Substitutions in a minibinder against a ferritin-like diiron domain-containing protein

The target was a ferritin-like diiron domain-containing protein, possibly a single domain of it. The site lay across its helices, where exposed hydrophobic side chains sat among charged ones.

Target sequence: MEFKKSKTLENLKAGFAGESQANRRYLYFSLKADEEGQQEISQVFRSTADGETAHAFGHLKYLATVGDPVTGEPIGTTEQNLKSAIAGETYEYSQMYPGFAKVARDEGFEDIAHWFEILSKAEKSHAKKYEETLGKLKTTN

Starting binder, 67 residues: SNLTKAQKEIALRISYKEFKAAMKALEDFVRENPEADPDDPQFDAHLDRVEGLQAAVDLLMWELARQ

Predicted complex (target, then binder):
């Protein structure tokens, strides 16, 4: 069976997303535990979060053979990775977050709509930085 | 790092508090200046502060995870 059409590829994508999400959730929980003075519990969350990073990278190693699990673009070399990151950031700032903001505003969640608009601007800043970096890479190569 | 675990925990709490304040300041700035974008120096300064504080929080969390 071709890997690109396999259930195993789907499971690797789901695992990568889940492990990456768990990492940030556990770090968020760690910050709350710290604010509450629960230093030992906070440490458990931090150390467990490190494990999720390792799991996520393990999944990504296999996913990279078929492309970026988010953008579908080729990845591996720094040039490929920059192009994929630009594609992802560009979609986020030009389509995804503006669309999310419109939906949130139409539904009456003004503070959340505002949050999405801020994120759109931030992702545009990231895209510009990556584009500049790619330009520098191409002129030195 | 030369910092003790207790010193890192204090630094983390302060950095996270400042991060939350920086996020609110960015939100307030964009609410008052809805057309601002990455080319606006004030937007850029707010974003840099938010991202810098997040980086400090991440570094401290990473170091503490190894304690």
């Amino acid at each position: 069976m071709e890997f690109k059409k396999s259930k195993t590829l789907e499971n690797l994508k789901a695992g990568f997303a889940g492990e990456s999400q768990a990492n940030r959730r556990y770090l968020y929980f760690s910050l709350k535990a710290d604010e509450e003075g629960q230093q030992e519990i906070s440490q458990v969350f931090r150390s467990t979060a490190d494990g999720e990073t390792a799991h996520a990278f393990g999944h990504l190693k296999y996913l990279a053979t078929v492309g970026d699990p988010v953008t579908g673009e080729p990845i591996g070399t720094t040039e490929q990775n920059l192009k994929s990151a630009i594609a992802g950031e560009t979609y986020e700032y030009s389509q995804m977050y503006p669309g999310f903001a419109k939906v949130a505003r139409d539904e009456g969640f003004e503070d959340i709509a505002h949050w999405f608009e801020i994120l759109s601007k931030a992702e545009k800043s990231h895209a510009k930085k990556y584009e500049e970096t790619l330009g520098k890479l191409k002129t030195t190569n | 790092s030369n910092l003790t675990k207790a010193q890192k925990e204090i630094a983390l709490r302060i950095s996270y508090k400042e991060f939350k304040a920086a996020m609110k300041a960015l939100e307030d700035f964009v609410r008052e200046n809805p057309e601002a974008d990455p080319d606006d120096p004030q937007f850029d300064a707010h974003l840099d502060r938010v991202e810098g504080l997040q980086a400090a929080v991440d570094l401290l969390m990473w170091e503490l995870a190894r304690q």

One part of the site included target Leu27, Leu31, Gln43, Arg46 and Asp50, and another ran from target Asp111 to Lys128. The binder met them with two helices and a connecting loop. All structures and binding effects described here were computed, and none was measured in a laboratory. Each variant was made from the current lead, initially the starting binder, and compared with it. Substitutions always refer to the binder.

1. p.Glu9Phe + p.Asp39Ser. Glu9 in helix 1 lay against target Gln39, and Asp39 in the loop formed a salt bridge with target Lys128. Predicted binding was about the same, and the current lead stayed. Phe9 reached target Gln39 and Arg46, while Ser39 only grazed target Lys128. Either the salt bridge mattered little or the added packing offset its loss.

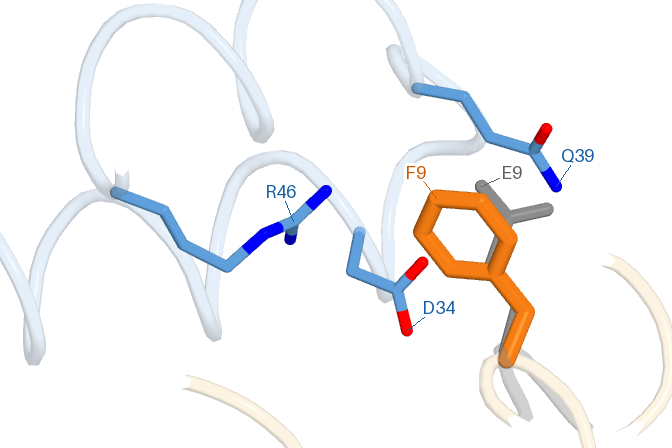
p.Glu9Phe, with the old side chain gray, the new one orange, and target Asp34, Gln39 and Arg46 blue. Throughout, dashed lines are the polar contacts of just the one model drawn; some don't hold up in repeat predictions, and the text doesn't count them.

2. p.Arg31Lys + p.Trp62Asn. Arg31 in helix 1 formed a salt bridge with target Asp111 and rested on target His114, while Trp62 in helix 2 brushed target Asp50. The variant ranked about level and was not kept. Lys31 retained only the histidine contact, and Asn62 had no lasting partner, suggesting that neither the salt bridge nor the tryptophan was essential.

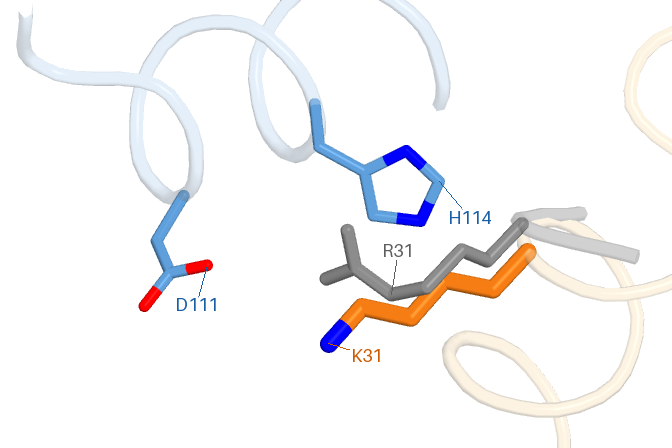
p.Arg31Lys beside target Asp111 and His114.

3. p.Leu26Ala + p.Ala65Gly. Leu26 in helix 1 contacted target Ile118. Ala65, near the end of helix 2, touched target Arg46 and hydrogen-bonded through its backbone to target Gln43. Predicted binding was far weaker, and the binder could not be placed reliably. Lost hydrophobic contact or a helix loosened by glycine could have been responsible.

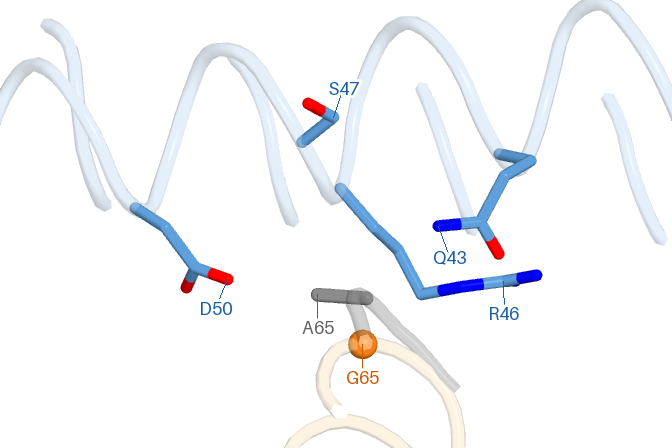
p.Ala65Gly with target Gln43, Arg46, Ser47 and Asp50.

4. p.Arg31Val. This replaced only the arginine that engaged target Asp111 and His114. The variant ranked lower, and its binding geometry was uncertain. Since lysine had been tolerated without the salt bridge, valine may have been too short to reach the histidine, or its branched side chain may have suited the helix poorly.

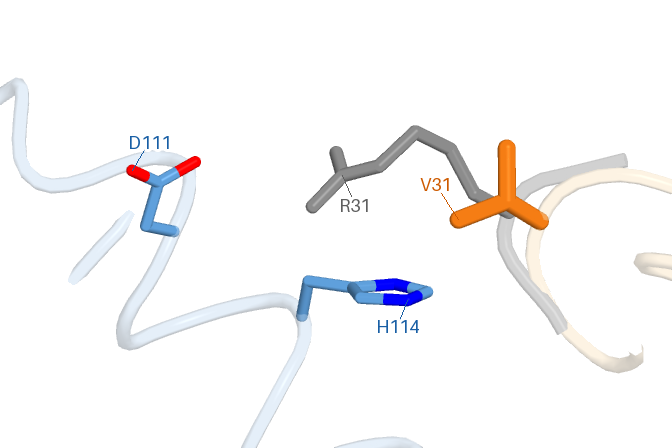
p.Arg31Val near target Asp111 and His114.

5. p.Pro38Leu + p.Phe43Leu. Pro38 in the loop sat against target Lys124 and Ser125, and Phe43 in helix 2 against target Lys121. The pair was predicted to weaken binding and gave no dependable contacts. Proline restrains a loop and an aromatic ring offers a broad face to a lysine's carbon chain, so either loss might have contributed.

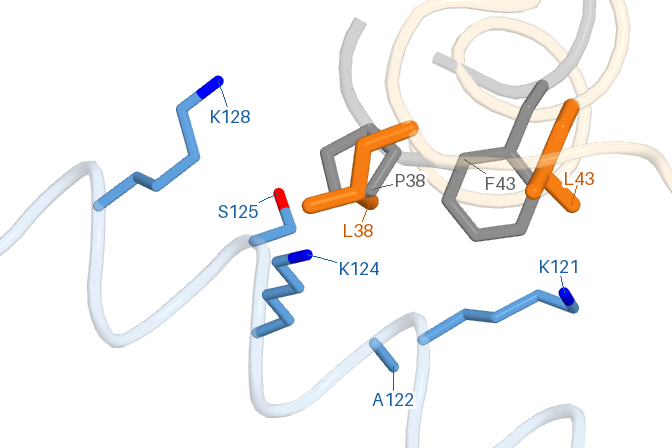
p.Pro38Leu + p.Phe43Leu with target Lys121, Ala122, Lys124, Ser125 and Lys128.

6. p.Arg13Phe + p.Leu26His. Arg13 in helix 1 made a salt bridge with target Asp34 and a hydrogen bond to its backbone, while Leu26 met target Ile118. The variant ranked far worse, with its position on the target unresolved. A polar histidine plausibly matched the isoleucine poorly, although its effect could not be separated from that of Phe13.

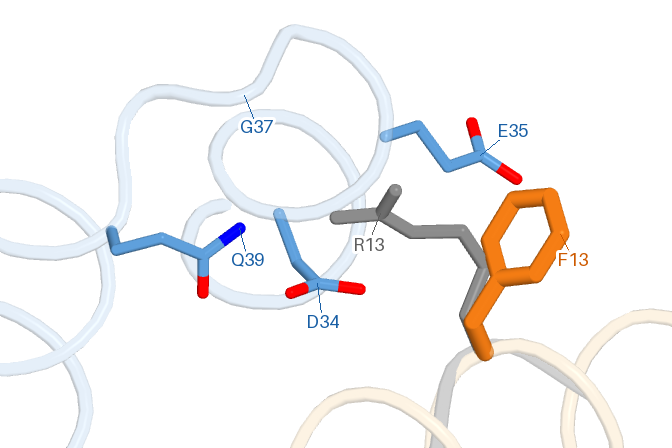
p.Arg13Phe, overlaid on the earlier design's pose, with target Asp34, Glu35, Gly37 and Gln39.

7. p.Arg49Glu + p.Arg66Gln. In helix 2, Arg49 had no stable target contact and Arg66 formed a salt bridge with target Asp50. Predicted binding was stronger, and this became the current lead. Gln66 hydrogen-bonded to target Asp50, Glu49 remained without a target partner, and binder Arg13 lost its salt bridge to target Asp34. These contacts did not explain the gain, though reduced positive charge may have suited the site's many basic residues.

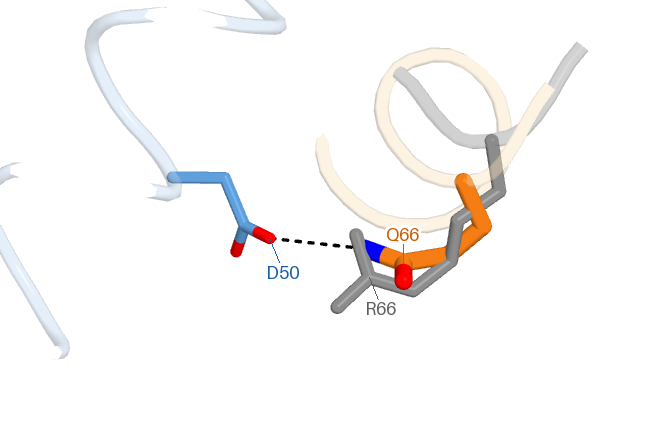
p.Arg66Gln beside target Asp50.

8. p.Glu51Met + p.Ala65Glu. Glu51 in helix 2 touched and hydrogen-bonded to target His126, and Ala65 lay against target Arg46. The variant ranked far lower and yielded no trustworthy arrangement of the complex. Methionine probably could not replace the hydrogen bond, and Glu65 may have been crowded or repelled by target Asp50.

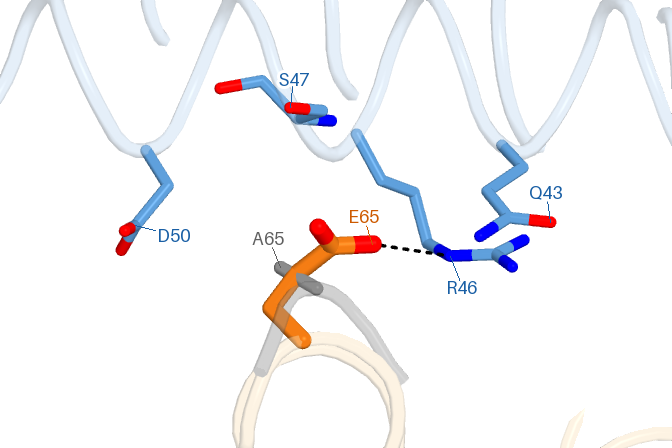
p.Ala65Glu with target Gln43, Arg46, Ser47 and Asp50.

9. p.Leu26Gln + p.Phe43Gln. Leu26 and Phe43 supplied nonpolar contacts to target Ile118 and Lys121, respectively. Predicted binding was much weaker, and the docking was uncertain. Two polar amides likely disrupted the hydrophobic surface that the binder's helices presented together, but their individual effects were unknown.

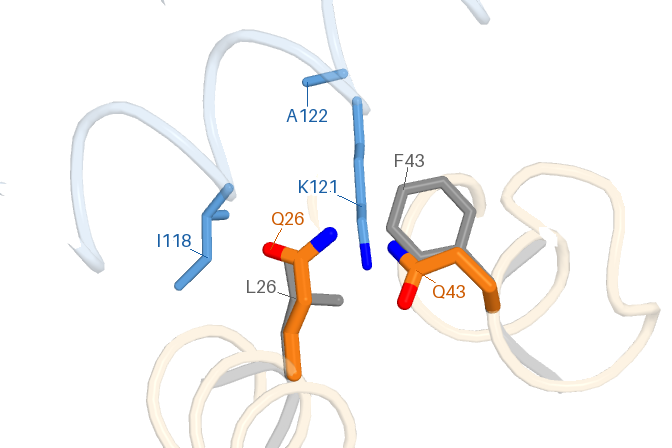
p.Leu26Gln + p.Phe43Gln with target Ile118, Lys121 and Ala122.

10. p.Glu9Asp. The original glutamate rested against target Gln39. The ranking was essentially unchanged, and the current lead was retained. The shorter aspartate made only glancing contact with target Gln39 and Arg46. Together with variant 1, this suggested that position 9 was peripheral and tolerant.

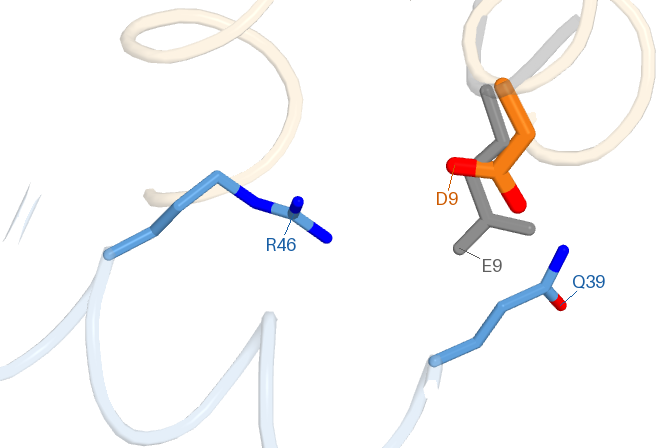
p.Glu9Asp near target Gln39 and Arg46.

11. p.Val30Lys + p.Phe43Ile. Val30 in helix 1 nestled among target His114, Ile118 and Lys121, and Phe43 touched the same lysine. The variant ranked far worse, with no reliable placement. Lys30 would have brought bulk and positive charge beside target Lys121, a plausible penalty, though losing the aromatic ring may also have mattered.

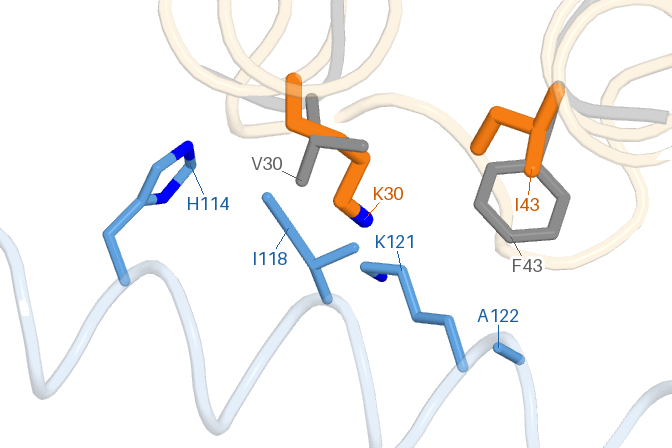
p.Val30Lys + p.Phe43Ile, overlaid on the earlier design's pose, with target His114, Ile118, Lys121 and Ala122.

12. p.Glu27Leu + p.Ala65Ser. Glu27 in helix 1 touched target Ile118 and hydrogen-bonded through its backbone to target His114, while Ala65 met target Arg46. The pair was predicted to weaken binding greatly. Leu27 kept the packing but lost the hydrogen bond. Ser65 added a hydrogen bond to target Asp50, and binder Val57 gained contact with target Leu31. However, binder Val30 and Pro34 lost contacts with target Lys121, as did binder Arg31 with target His114. Loosening around the end of helix 1 may have outweighed the gains.

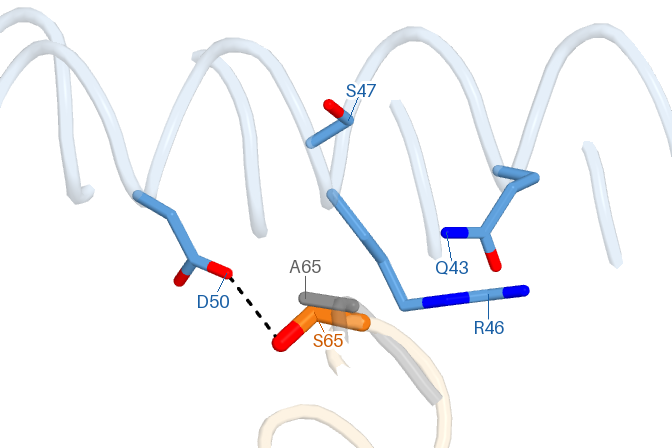
p.Ala65Ser with target Gln43, Arg46, Ser47 and Asp50.

13. p.Ala65Leu + p.Gln66Val. Ala65 contacted target Arg46, and Gln66 hydrogen-bonded to target Asp50. The variant ranked far lower. Leu65 lay against target Ser47 and Asp50 instead, and Val66 made no persistent contact. Binder Val57 gained contact with target Leu31, but binder Leu64 lost its backbone hydrogen bond to target Gln43. The bulkier leucine may have displaced the helix end, compounding the loss of the glutamine's bond.

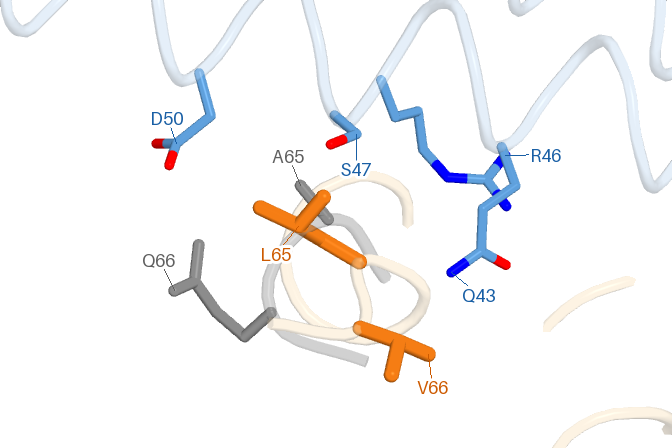
p.Ala65Leu + p.Gln66Val with target Gln43, Arg46, Ser47 and Asp50.

14. p.Arg13Ala. In the current lead, Arg13 only skimmed target Asp34. The variant ranked better and was carried forward. Ala13 had no regular target contact, and binder Tyr16 lost its contact with target Glu35, so the interface offered no clear explanation. Alanine may have helped by favoring the helix or by removing a largely unused positive charge.

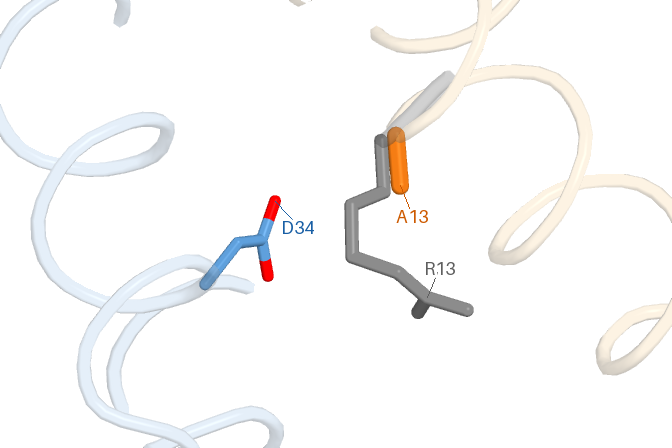
p.Arg13Ala beside target Asp34.

15. p.Arg31Tyr. Arg31 still paired with target Asp111 and leaned on target His114. Predicted binding was similar, so the substitution was not adopted. Tyr31 hydrogen-bonded to the aspartate and preserved the histidine contact. Alongside the lysine and valine results, this suggested that reach mattered more here than charge.

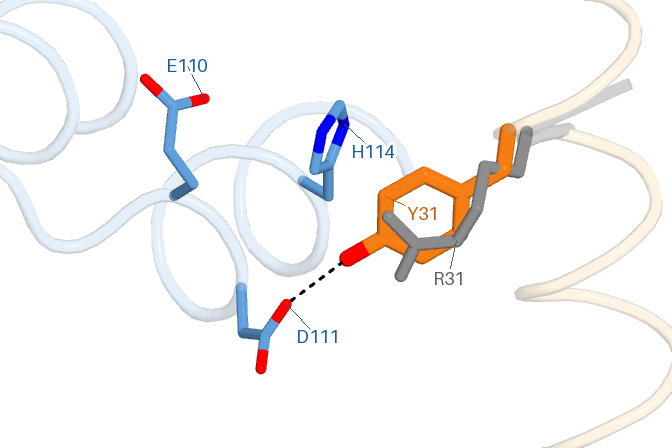
p.Arg31Tyr with target Glu110, Asp111 and His114.

16. p.Tyr16Phe + p.Pro38Leu. Tyr16 in helix 1 lay over target Leu31, and Pro38 now touched target Lys121 and Lys124. The variant ranked worse. Phe16 kept its contact, Leu38 spread over target Lys124, Ser125 and Lys128, and binder Asp37 gained a salt bridge with target Lys124. The contacts did not account for the decline. Both variants containing Leu38 ranked lower, but neither isolated it.

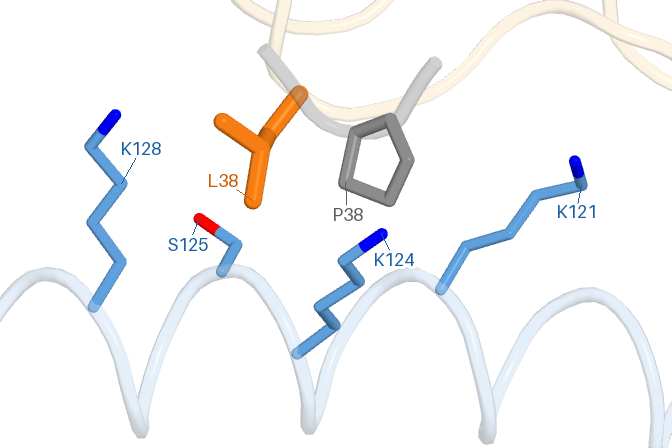
p.Pro38Leu with target Lys121, Lys124, Ser125 and Lys128.

17. p.Tyr16Ser + p.Leu64Asp. Tyr16 contacted target Leu31, while Leu64 in helix 2 rested on target Arg46 and hydrogen-bonded through its backbone to target Gln43. Predicted binding was far weaker. Ser16 scarcely reached target Leu31, and Asp64 formed a salt bridge with target Arg46 but lost the backbone bond. The new charge pair apparently could not make up for removing two large, mostly nonpolar side chains.

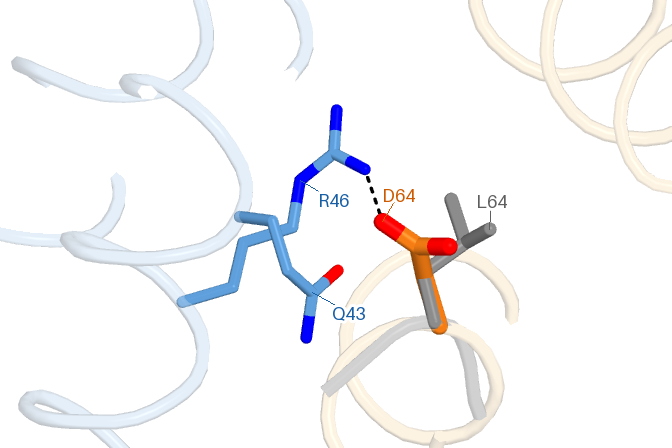
p.Leu64Asp beside target Gln43 and Arg46.

18. p.Leu64Thr. Here the leucine that engaged target Gln43 and Arg46 was changed alone. The variant ranked lower. Thr64 kept the backbone bond and exchanged packing against target Arg46 for a hydrogen bond. Binder Val57 gained contact with target Leu31, and the backbone of binder Ala65 bonded to target Gln43. The decline despite these additions suggested that nonpolar contact along the arginine was worth more than a polar bond to it.

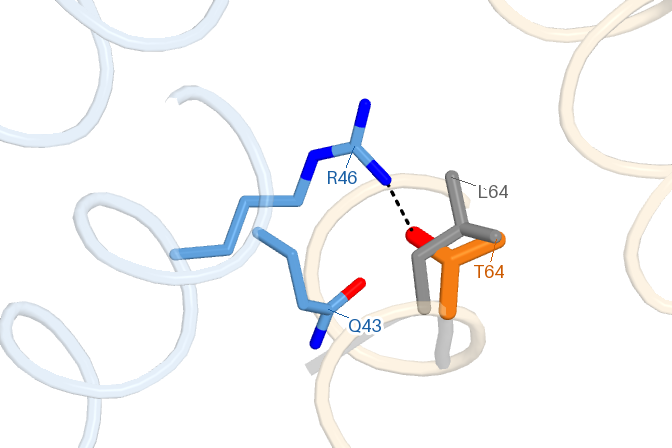
p.Leu64Thr beside target Gln43 and Arg46.

19. p.Pro38Ala + p.Met61Gln. Pro38 touched target Lys121 and Lys124, and Met61 in helix 2 lay among target Leu27, Leu31 and Arg46. The pair was predicted to strengthen binding and became the current lead. Gln61 kept both leucine contacts, lost the arginine contact and hydrogen-bonded to the backbone of target Leu27. Ala38 met target Lys124 and Ser125, and binder Asp37 gained a salt bridge with target Lys124, as it had in variant 16. The new hydrogen bond or a better-seated loop may have helped, but neither substitution was tested alone.

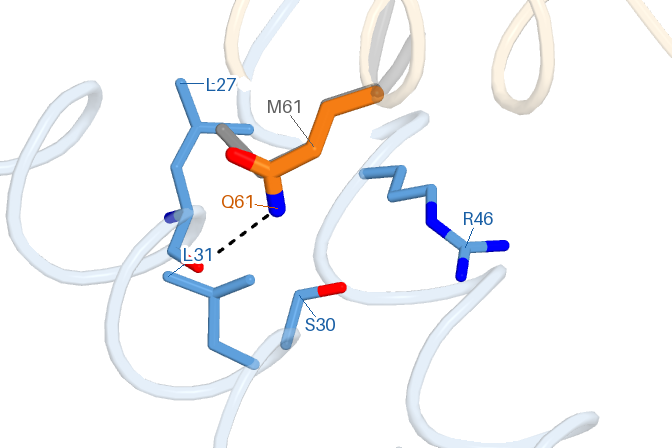
p.Met61Gln with target Leu27, Ser30, Leu31 and Arg46.

Variant 19 was the best overall and carried p.Arg13Ala + p.Pro38Ala + p.Arg49Glu + p.Met61Gln + p.Arg66Gln. It ranked far higher than the starting binder, and its interface was predicted with confidence.

Final binder sequence: SNLTKAQKEIALAISYKEFKAAMKALEDFVRENPEADADDPQFDAHLDEVEGLQAAVDLLQWELAQQ

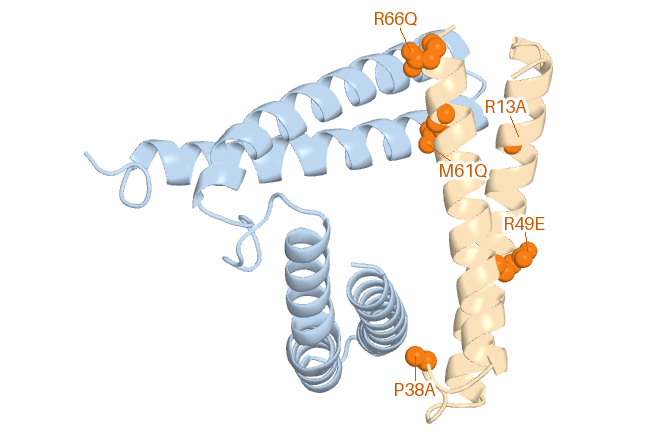
The final complex, with the target pale blue, the binder pale orange and the side chains that differ from the start as orange spheres.

Against this target, the predictions favored hydrophobic binder residues Leu26, Val30 and Phe43 facing target Ile118 and Lys121, and Tyr16 over target Leu31, although this evidence came from paired substitutions. Single substitutions supported leucine at binder position 64 against target Arg46, a long or aromatic side chain at 31 against target His114, and alanine over arginine at 13. The best design also had small residues at 38 and 65, glutamate at 49, and hydrogen bonds from Glu51, Gln61 and Gln66 to target His126, Leu27 and Asp50, respectively. Binder Met23 and Leu47 contacted target Trp115 and Ala122, and binder Lys20 and Asp58 paired with target Glu35 and Arg24, but these positions were never varied.

On the same partly paired evidence, the predictions disfavored small or polar replacements in the hydrophobic patch, valine at binder position 31, leucine at 38, polar residues at 64 and every replacement tried for Ala65. They generally favored preserving close nonpolar packing over trading it for a salt bridge or hydrogen bond.